The target is a DUF2264 domain-containing protein from Bacillota.

Target sequence: MIKKYFTDLLEKLVLPLKEHYSEECANLYLGHTGAAFEDRTIPMEGFSRVLWGLVPLWVGGENIEDFSEIYAKGLSAGTNPNSKEYWGGFRNYDQKFVEIAAIAYGLLLAPDKLWEPLDDNVKKNLADFLLLSNSYEVSDNNWRLFPVLVNLALKSLSQPYDQHLIDFGLERLDSYYLGNGWYKDGVTEQRDYYIPFALHFYSLIYAKVC

Starting binder sequence: SDSAREVLDLIEALGIVVAIAYIFDDDEVLRELEKLVEEFLKKAKSSGDEEEIQQLLSKFFDFFRRYVFRKRR

Predicted starting complex, target first:
Amino acid sequence: MIKKYFTDLLEKLVLPLKEHYSEECANLYLGHTGAAFEDRTIPMEGFSRVLWGLVPLWVGGENIEDFSEIYAKGLSAGTNPNSKEYWGGFRNYDQKFVEIAAIAYGLLLAPDKLWEPLDDNVKKNLADFLLLSNSYEVSDNNWRLFPVLVNLALKSLSQPYDQHLIDFGLERLDSYYLGNGWYKDGVTEQRDYYIPFALHFYSLIYAKVC
Amino acid sequence: SDSAREVLDLIEALGIVVAIAYIFDDDEVLRELEKLVEEFLKKAKSSGDEEEIQQLLSKFFDFFRRYVFRKRR
């Protein structure tokens, strides 16, 4: 009962988004908040962050009609340097580290939806795009989780990956959750995305790796 | 008016609940999850107090830590 209640509610949030993806599906537009949209929004954010809800639905066996095709098309365009919807390269402390973590999460948990349907050239572009992120610096905080997820996904798909980034990130993540700041002073930051993201990532990494 | 970020936050929060439900198929864990979710919905519906919502979120994080780490051993 309660599982179906939350599954139904999540589907009600996700299904209407189908009509708001860009022409090549690499971007999702959820409306405007005035001029702030262009100042702070990476169009990739909408595409990637829906995966935090969509992936669990897929793992639970929900069909979520058309979204597998939308995401295959979006991954094709977003990782292709010749596409108008290419997500671009990386820079140090790039916001895209947050966004590719969601993609890696989906590749780890639902490869039948996000990897297996892709053409070989799209698989290569996606793997190359994710691997490129390893050449750039992430903040030394809970963002250490993002390279862990990316490299675990690459490893699970038999693609080139960086084992050092996995090992180091897991060490740093373990120190954070064993009381290194999160439970000491995090009340205001507990309202932020830290708590749901960190616990979600940690749980799913251990569920899949262990 | 709702922002894009608020919609994404809700999807992520519900996604965590749905993920935990599907990762753990233990009846005891699922019943515990159901109790926590019912408590959360009841208090969030009756309270606009941000501090009470934060306390409920802390109970969810304690639940995730307790069941996720214990059940995989």

Every structure and every effect on binding described here comes from computation, not from experiment.

Step 1 introduces A4W, V7A and I11W into the binder's first helix and is expected to reduce affinity sharply. In the starting design, the initial baseline, binder A4 rests on target L30, I11 sits against target L13 and V50, and V7 has no lasting contact. The mutant cannot be placed on the target with confidence. Tryptophan may be too bulky where alanine or isoleucine fits, but the three mutations cannot be judged separately, and the baseline stays.

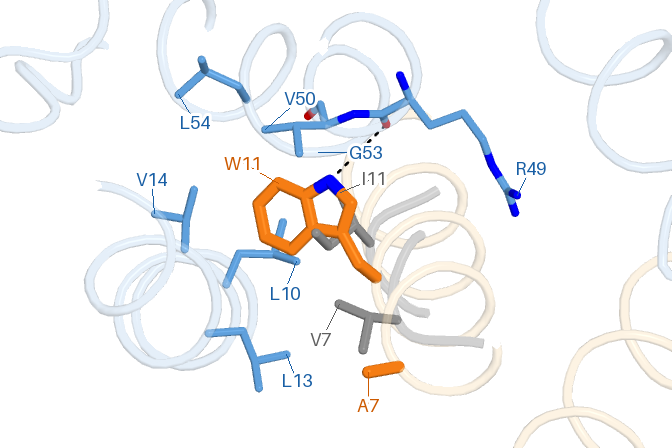
Binder mutations I11W and V7A, with old side chains in gray, new ones in orange and target residues, including L13, V14 and V50, in blue. The close-ups each come from a single predicted structure, whose polar contacts are dashed; only those that persist from model to model count as bonds in the text.

Step 2 combines R5Q and I16R in helix 1 with L41I in helix 2, and predicted affinity hardly moves. Binder R5 forms a salt bridge with target E45 but lies near the like charge of target R49. Glutamine gives up both the attraction and the repulsion, and hydrogen-bonds to R49. The new binder R16 reaches target F197 and F201, while position 41 makes no consistent contact. Gains and losses may cancel, and nothing is kept.

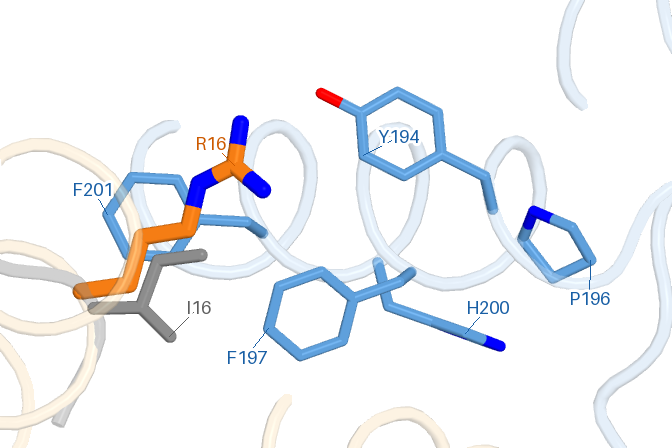
Binder mutation I16R beside target F197, H200 and F201.

In step 3, L14Y in helix 1 and R65Y in helix 3 are expected to leave affinity about the same. Binder L14 lies on a hydrophobic patch formed by target F6, L9 and L10. Tyrosine preserves these contacts and adds target L13, so the patch appears to tolerate a ring. Binder position 65 trades a hydrogen bond to target Y183 for packing against target Y177. The baseline is unchanged.

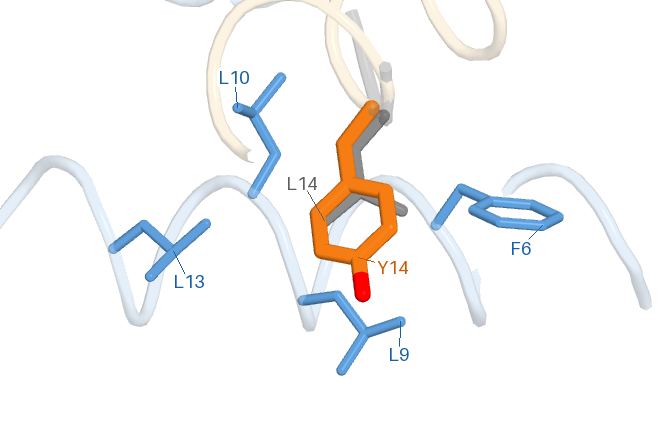
Binder mutation L14Y among target F6, L9, L10 and L13.

Step 4 pairs R5E with F61L, in helix 3, for no appreciable change in predicted affinity. Binder position 5 loses its salt bridge to target E45 and settles against target F37. Binder L61 retains the phenylalanine's contact with target P196 and adds H200. The binder also shifts, bringing its L33, E34 and L41 against target F6, Y5 and L9, respectively. Extra contacts need not mean a better interface, and neither mutation is carried forward.

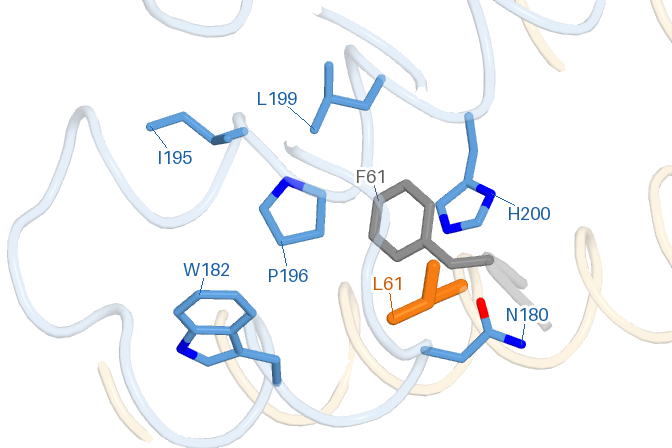
Binder mutation F61L near target P196, L199 and H200.

With V37F in helix 2 and Q54N in helix 3, step 5 is expected to match the baseline's affinity. Binder V37 touches target F6, and the larger phenylalanine extends to target I2 and Y5 as the pose adjusts. Meanwhile, the shorter amide at binder position 54 no longer reaches target Q190. One change may offset the other, and both are set aside.

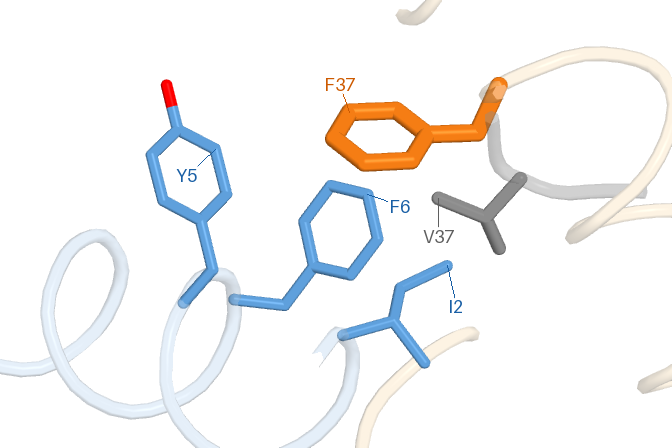
Binder mutation V37F with target I2, Y5 and F6.

Step 6 tests Y22R and E38N, which leave predicted affinity essentially level. Binder Y22, late in helix 1, lies against target K3 and G60 and hydrogen-bonds to target T7. Arginine keeps the T7 and G60 interactions, loses K3 and forms a salt bridge with target E62. Binder position 38 has no stable partner either way. In the shifted pose, binder L33 meets target I2 while binder I11 leaves target V50. Exposed salt bridges often add little because water competes for the charges, which may apply here. The baseline stands.

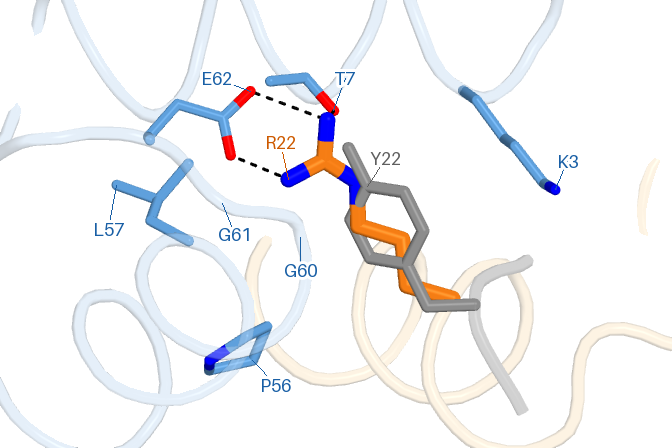
Binder mutation Y22R near target K3, T7, G60 and E62.

Step 7 places L10R, I11R and I16M in helix 1, and a large reduction in affinity is expected. Binder L10 and I11 both lean on target L13 in the baseline, whereas I16 has no regular partner. No reliable complex emerges for the mutant, so there are no new contacts to inspect. A reasonable inference is that arginine is costly to bury against this nonpolar surface. The set is discarded.

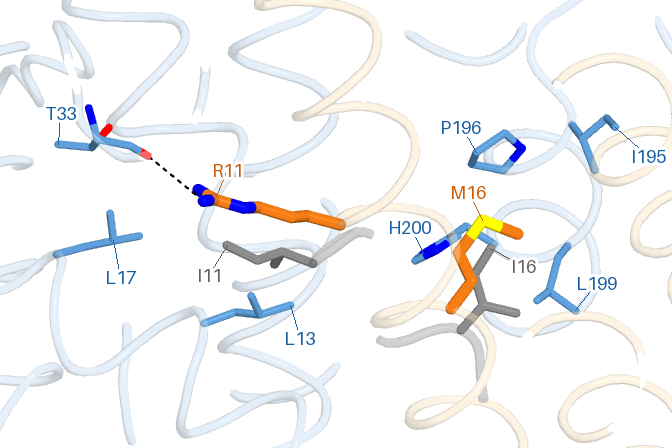
Binder mutations I11R and I16M with target L13, L17, I195 and L199.

The mutations of step 8, E12K in helix 1 and V68Q in helix 3, are expected to have little effect on affinity. Lysine at binder position 12 lies against target W52, as glutamate does, and adds a hydrogen bond to target Y202. Binder position 68 moves from target S203 to a hydrogen bond with target H200. Binder L30, R31 and E34 also pick up contacts near the target's N-terminus. These additions yield no clear advantage, and the baseline is retained.

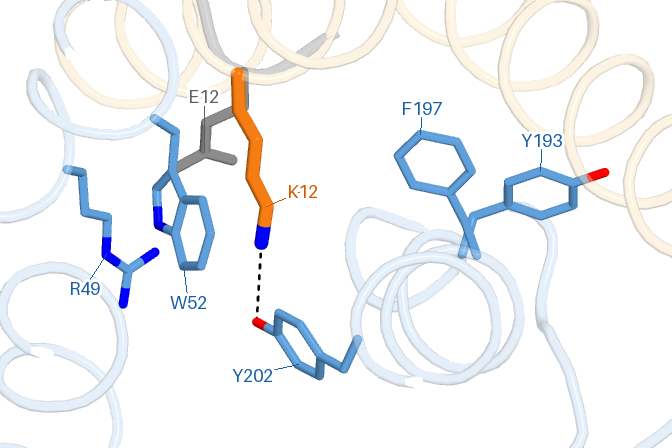
Binder mutation E12K beside target R49, W52 and Y202.

Step 9, L8A with I11E, is expected to reduce affinity greatly. Binder L8 normally spans target L30, E45 and R49, and alanine would probably leave much of that space empty. Glutamate at binder position 11 would put a charge against target L13 and V50. The mutant's placement is too uncertain to confirm either idea, and it is dropped. Three variants replacing I11 have now lost a dependable pose, which implicates that position, although each carries other mutations.

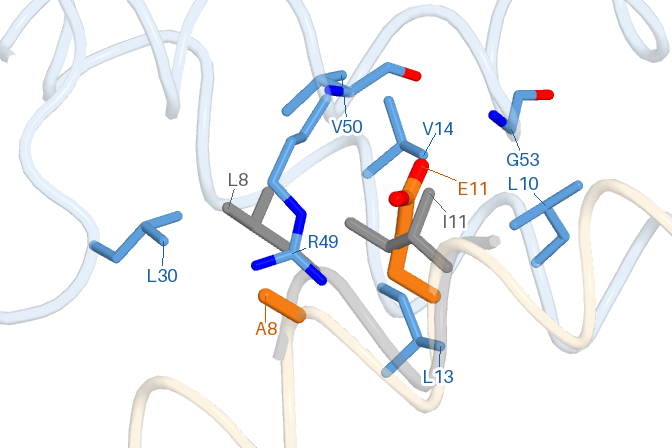
Binder mutations I11E and L8A with target L13, L30, R49 and V50.

Step 10 changes one residue in each helix, with S3T, V37S and R72L, and is expected to enhance affinity. Binder T3 only grazes target T33, while S37 keeps the valine's contact with target F6 and adds Y5. Binder position 72 moves from target A207 to Y202, whose ring is a plausible partner for leucine. The pose shifts, bringing binder F64 onto target S203 and taking binder I11 off target V50. The benefit could come from any of these changes, and all three mutations enter the new baseline.

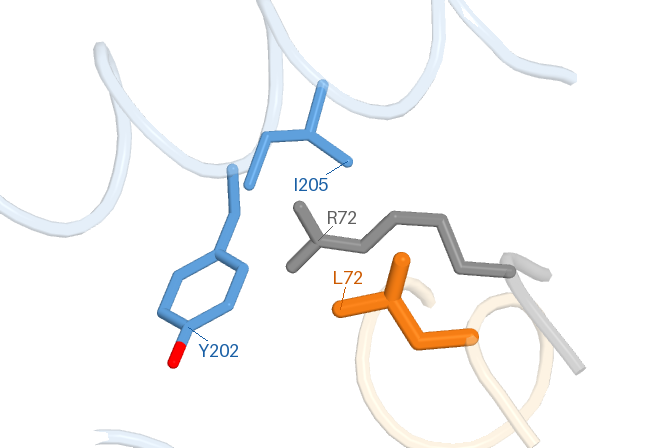
Binder mutation R72L near target Y202 and I205, with the old binder overlaid on the new pose.

In step 11, L8H, E12K and F40W are together expected to reduce affinity. Histidine preserves binder L8's contacts with target L30 and R49, although it is more polar. In this baseline binder E12 forms a salt bridge with R49, which lysine forfeits while staying on target W52. In helix 2, binder F40 covers target Y5 and L9, but tryptophan finds no stable contact as the binder moves. Since E12K is tolerated in step 8, any cost it has seems to depend on its surroundings. None of the three is kept.

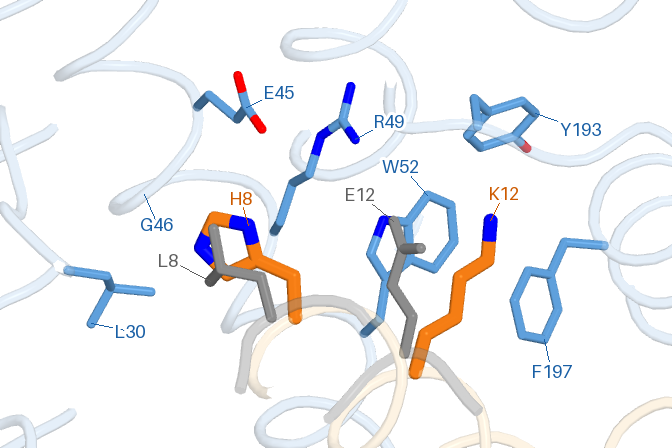
Binder mutations E12K and L8H near target L30, R49 and W52.

Step 12 alters helix 3 with F64R and K71M, and expected affinity falls. Binder F64 rests on target S203, whereas the arginine has no settled partner. Binder position 71 remains marginal, brushing target L204 instead of Y206. The accompanying shift separates binder I16 from target H200 and brings binder A21 to target K3. Lost aromatic packing is a possible cause, and the step 10 design remains the baseline.

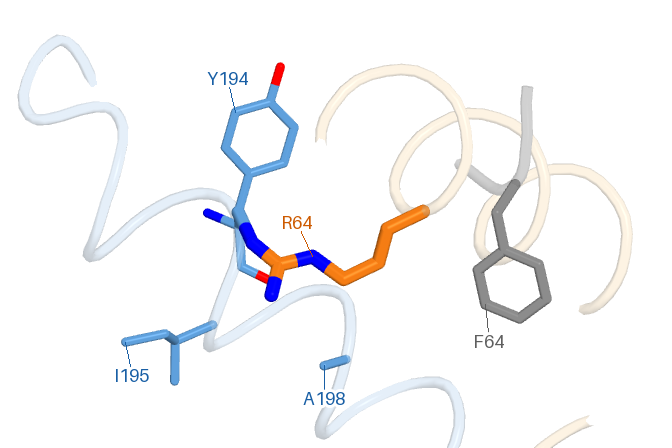
Binder mutation F64R with target Y194, I195 and A198, the old binder being superimposed on the new pose.

Step 13 brings V7Y and Y22Q to helix 1, a pair expected to enhance affinity. Binder V7 has no persistent contact, but tyrosine reaches target L13 and L17 and hydrogen-bonds to the backbone of L13. Its ring suits the leucines, and its hydroxyl suits a polar backbone group. Binder Q22 exchanges the old contacts with target K3 and G60 for packing on target V59 and a hydrogen bond to the backbone of target P56. Binder I16 and I23 also gain target F197 and L204, respectively. Both mutations join the baseline, with their separate contributions unknown.

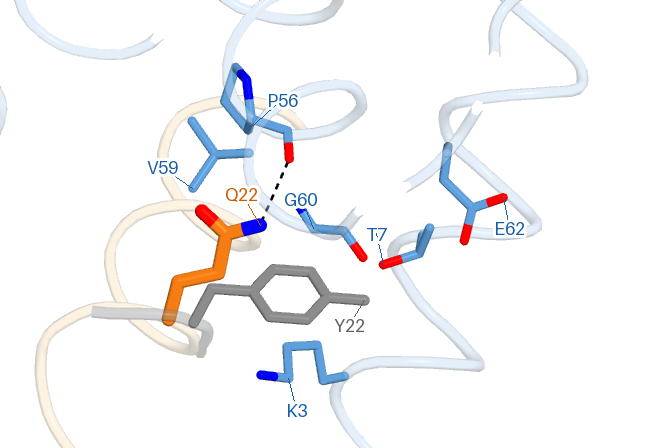
Binder mutation Y22Q beside target K3, P56, V59 and G60.

For step 14, which makes L14S and R73Q, the prediction is a steep drop in affinity. Binder L14 sits on target L9, while the small, polar serine touches target L10 instead. The binder shifts, and its I11, L36 and S37 lose target V14, F6 and Y5, respectively. Binder position 73, at the chain's end, has no regular contact in either form, so L14S is the likelier cause. The pair is rejected.

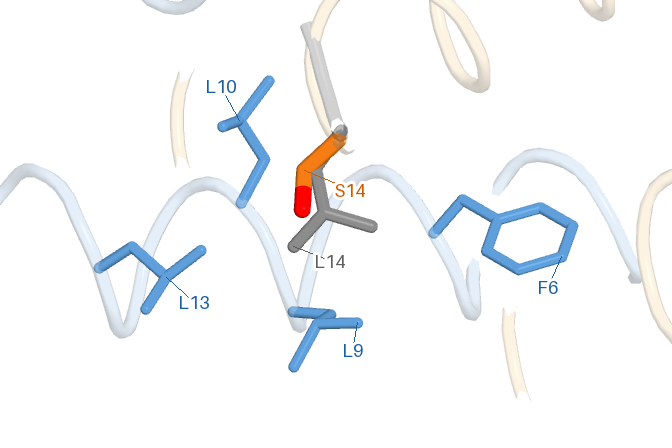
Binder mutation L14S with target F6, L9, L10 and L13.

Step 15 introduces three amides, E12N, E34Q and F61Q, and is expected to reduce affinity substantially. Binder N12 stays on target W52 but, being neutral, cannot keep the salt bridge to target R49. Binder position 61 gives up aromatic packing on target P196 for a contact with H200, and binder Q34 spreads from target I2 onto Y5 and F6. Other contacts form as the pose moves, but binder I11, I16 and L36 lose target V14, H200 and F6, respectively. The losses apparently outweigh the gains, and the baseline holds.

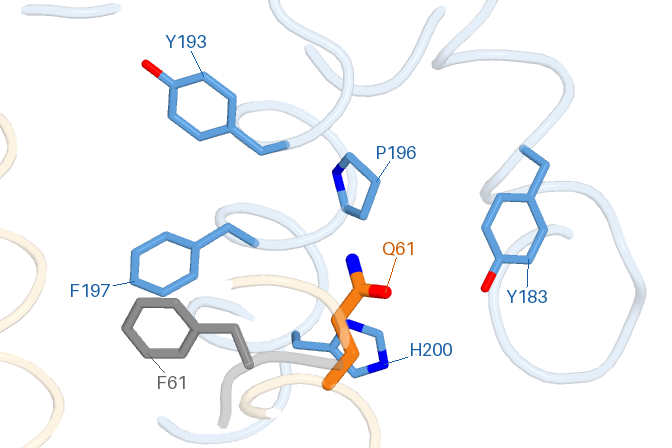
Binder mutation F61Q near target P196, F197 and H200.

Step 16 joins R5E to L41K, and enhanced affinity is expected. Binder R5 pairs with target E45 but sits near positive R49. Glutamate reverses the arrangement, forming salt bridges with target R40 and R49 while lying near negative E45. Binder K41 rests on target Y5, which the leucine only skims. In the adjusted pose, binder L14, R65 and V68 gain target L10, F197 and F201, respectively, while binder I16 and I23 lose some packing.

The charge pairing is an attractive explanation, but R5E forms no such bridges in step 4, where there is no predicted gain. Its value may depend on the rest of the binder, or L41K may contribute. Both mutations pass into the baseline.

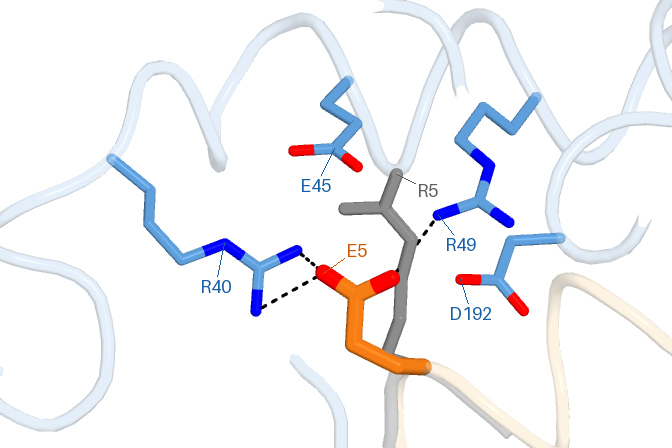
Binder mutation R5E among target R40, E45 and R49.

In step 17, L14S with K45D is expected to reduce affinity severely. Binder L14 now covers target L9 and L10, and serine retains only L10. Binder position 45, in helix 2, has no steady partner before or after. The shifted binder gains contacts through I16 and I23, but its I11, E34 and L36 come away from target V14, I2 and F6, respectively. The pattern resembles step 14, and neither mutation is kept.

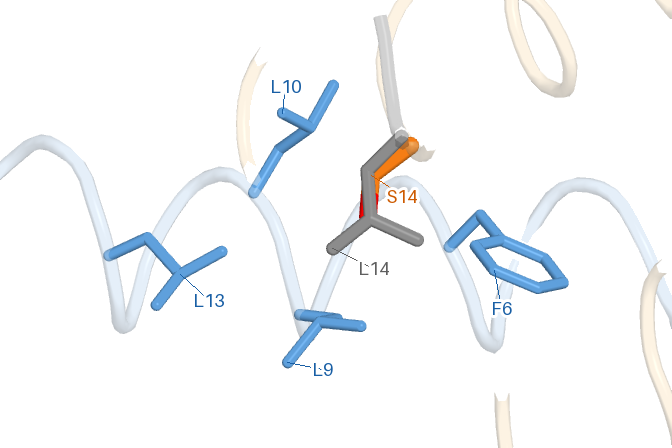
Binder mutation L14S beside target F6, L9, L10 and L13.

Step 18 combines L14S with I53K, in helix 3, and predicted affinity is again far lower. Binder position 53 does not engage the target consistently in either form. Serine once more loses target L9, and binder I11, L36 and S37 lose the same partners as in step 14. L14S is never tested alone, but similar damage with three different companions strongly suggests that a large side chain here helps seat helices 1 and 2. The baseline is unchanged.

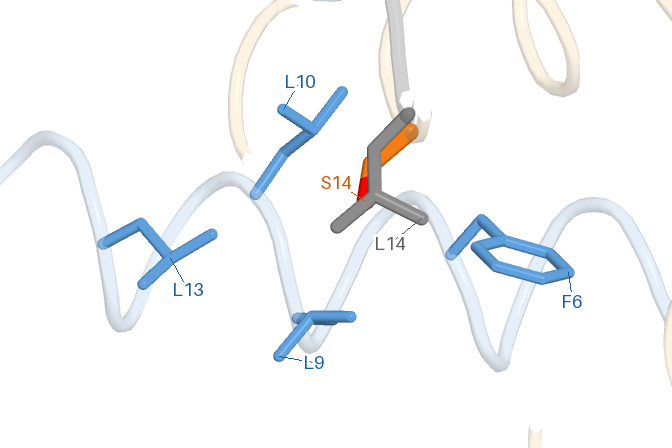
Binder mutation L14S and the target residues F6, L9, L10 and L13.

The best design overall is that of step 16, which carries S3T, R5E, V7Y, Y22Q, V37S, L41K and R72L and is expected to have much higher affinity than the starting binder.

Final binder sequence: SDTAEEYLDLIEALGIVVAIAQIFDDDEVLRELEKLSEEFKKKAKSSGDEEEIQQLLSKFFDFFRRYVFRKLR

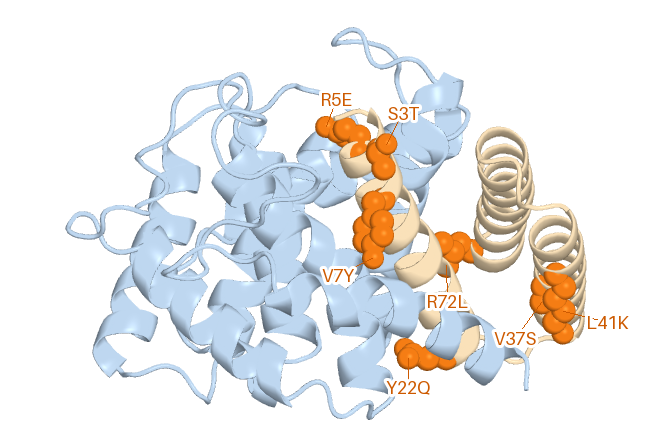
The whole final complex, with the target in pale blue, the binder in pale orange and side chains that differ from the start as orange spheres.

Against this target, the predictions favor a binder whose first helix lays a hydrophobic face across target F6, L9, L10, L13 and V14. Binder positions 11 and 14 appear central, with isoleucine favored at 11 and leucine at 14, where tyrosine is also tolerated. Binder L10, V17 and V18 extend this face, and binder A4 and L8 cover target L30. At the edges, the favored design has tyrosine at 7 and glutamine at 22, each hydrogen-bonding to the target backbone. It also answers target R49 with acidic residues at binder positions 5, 9 and 12, with E5 reaching target R40 as well.

The other helices provide support. Binder L36, S37, F40 and K41 gather around target Y5 and F6, while binder R65, V68 and F69 lie against the target aromatics F197, F201 and Y177.

The predictions argue most consistently against serine at binder position 14 and against tryptophan or a charged residue at 11. With less certainty, they disfavor breaking the salt bridge between binder E12 and target R49, enlarging binder F40 to tryptophan, or making binder F61 or F64 polar. They give little reward for extra peripheral contacts alone, and favor designs that add matching polar interactions while keeping the hydrophobic center in place.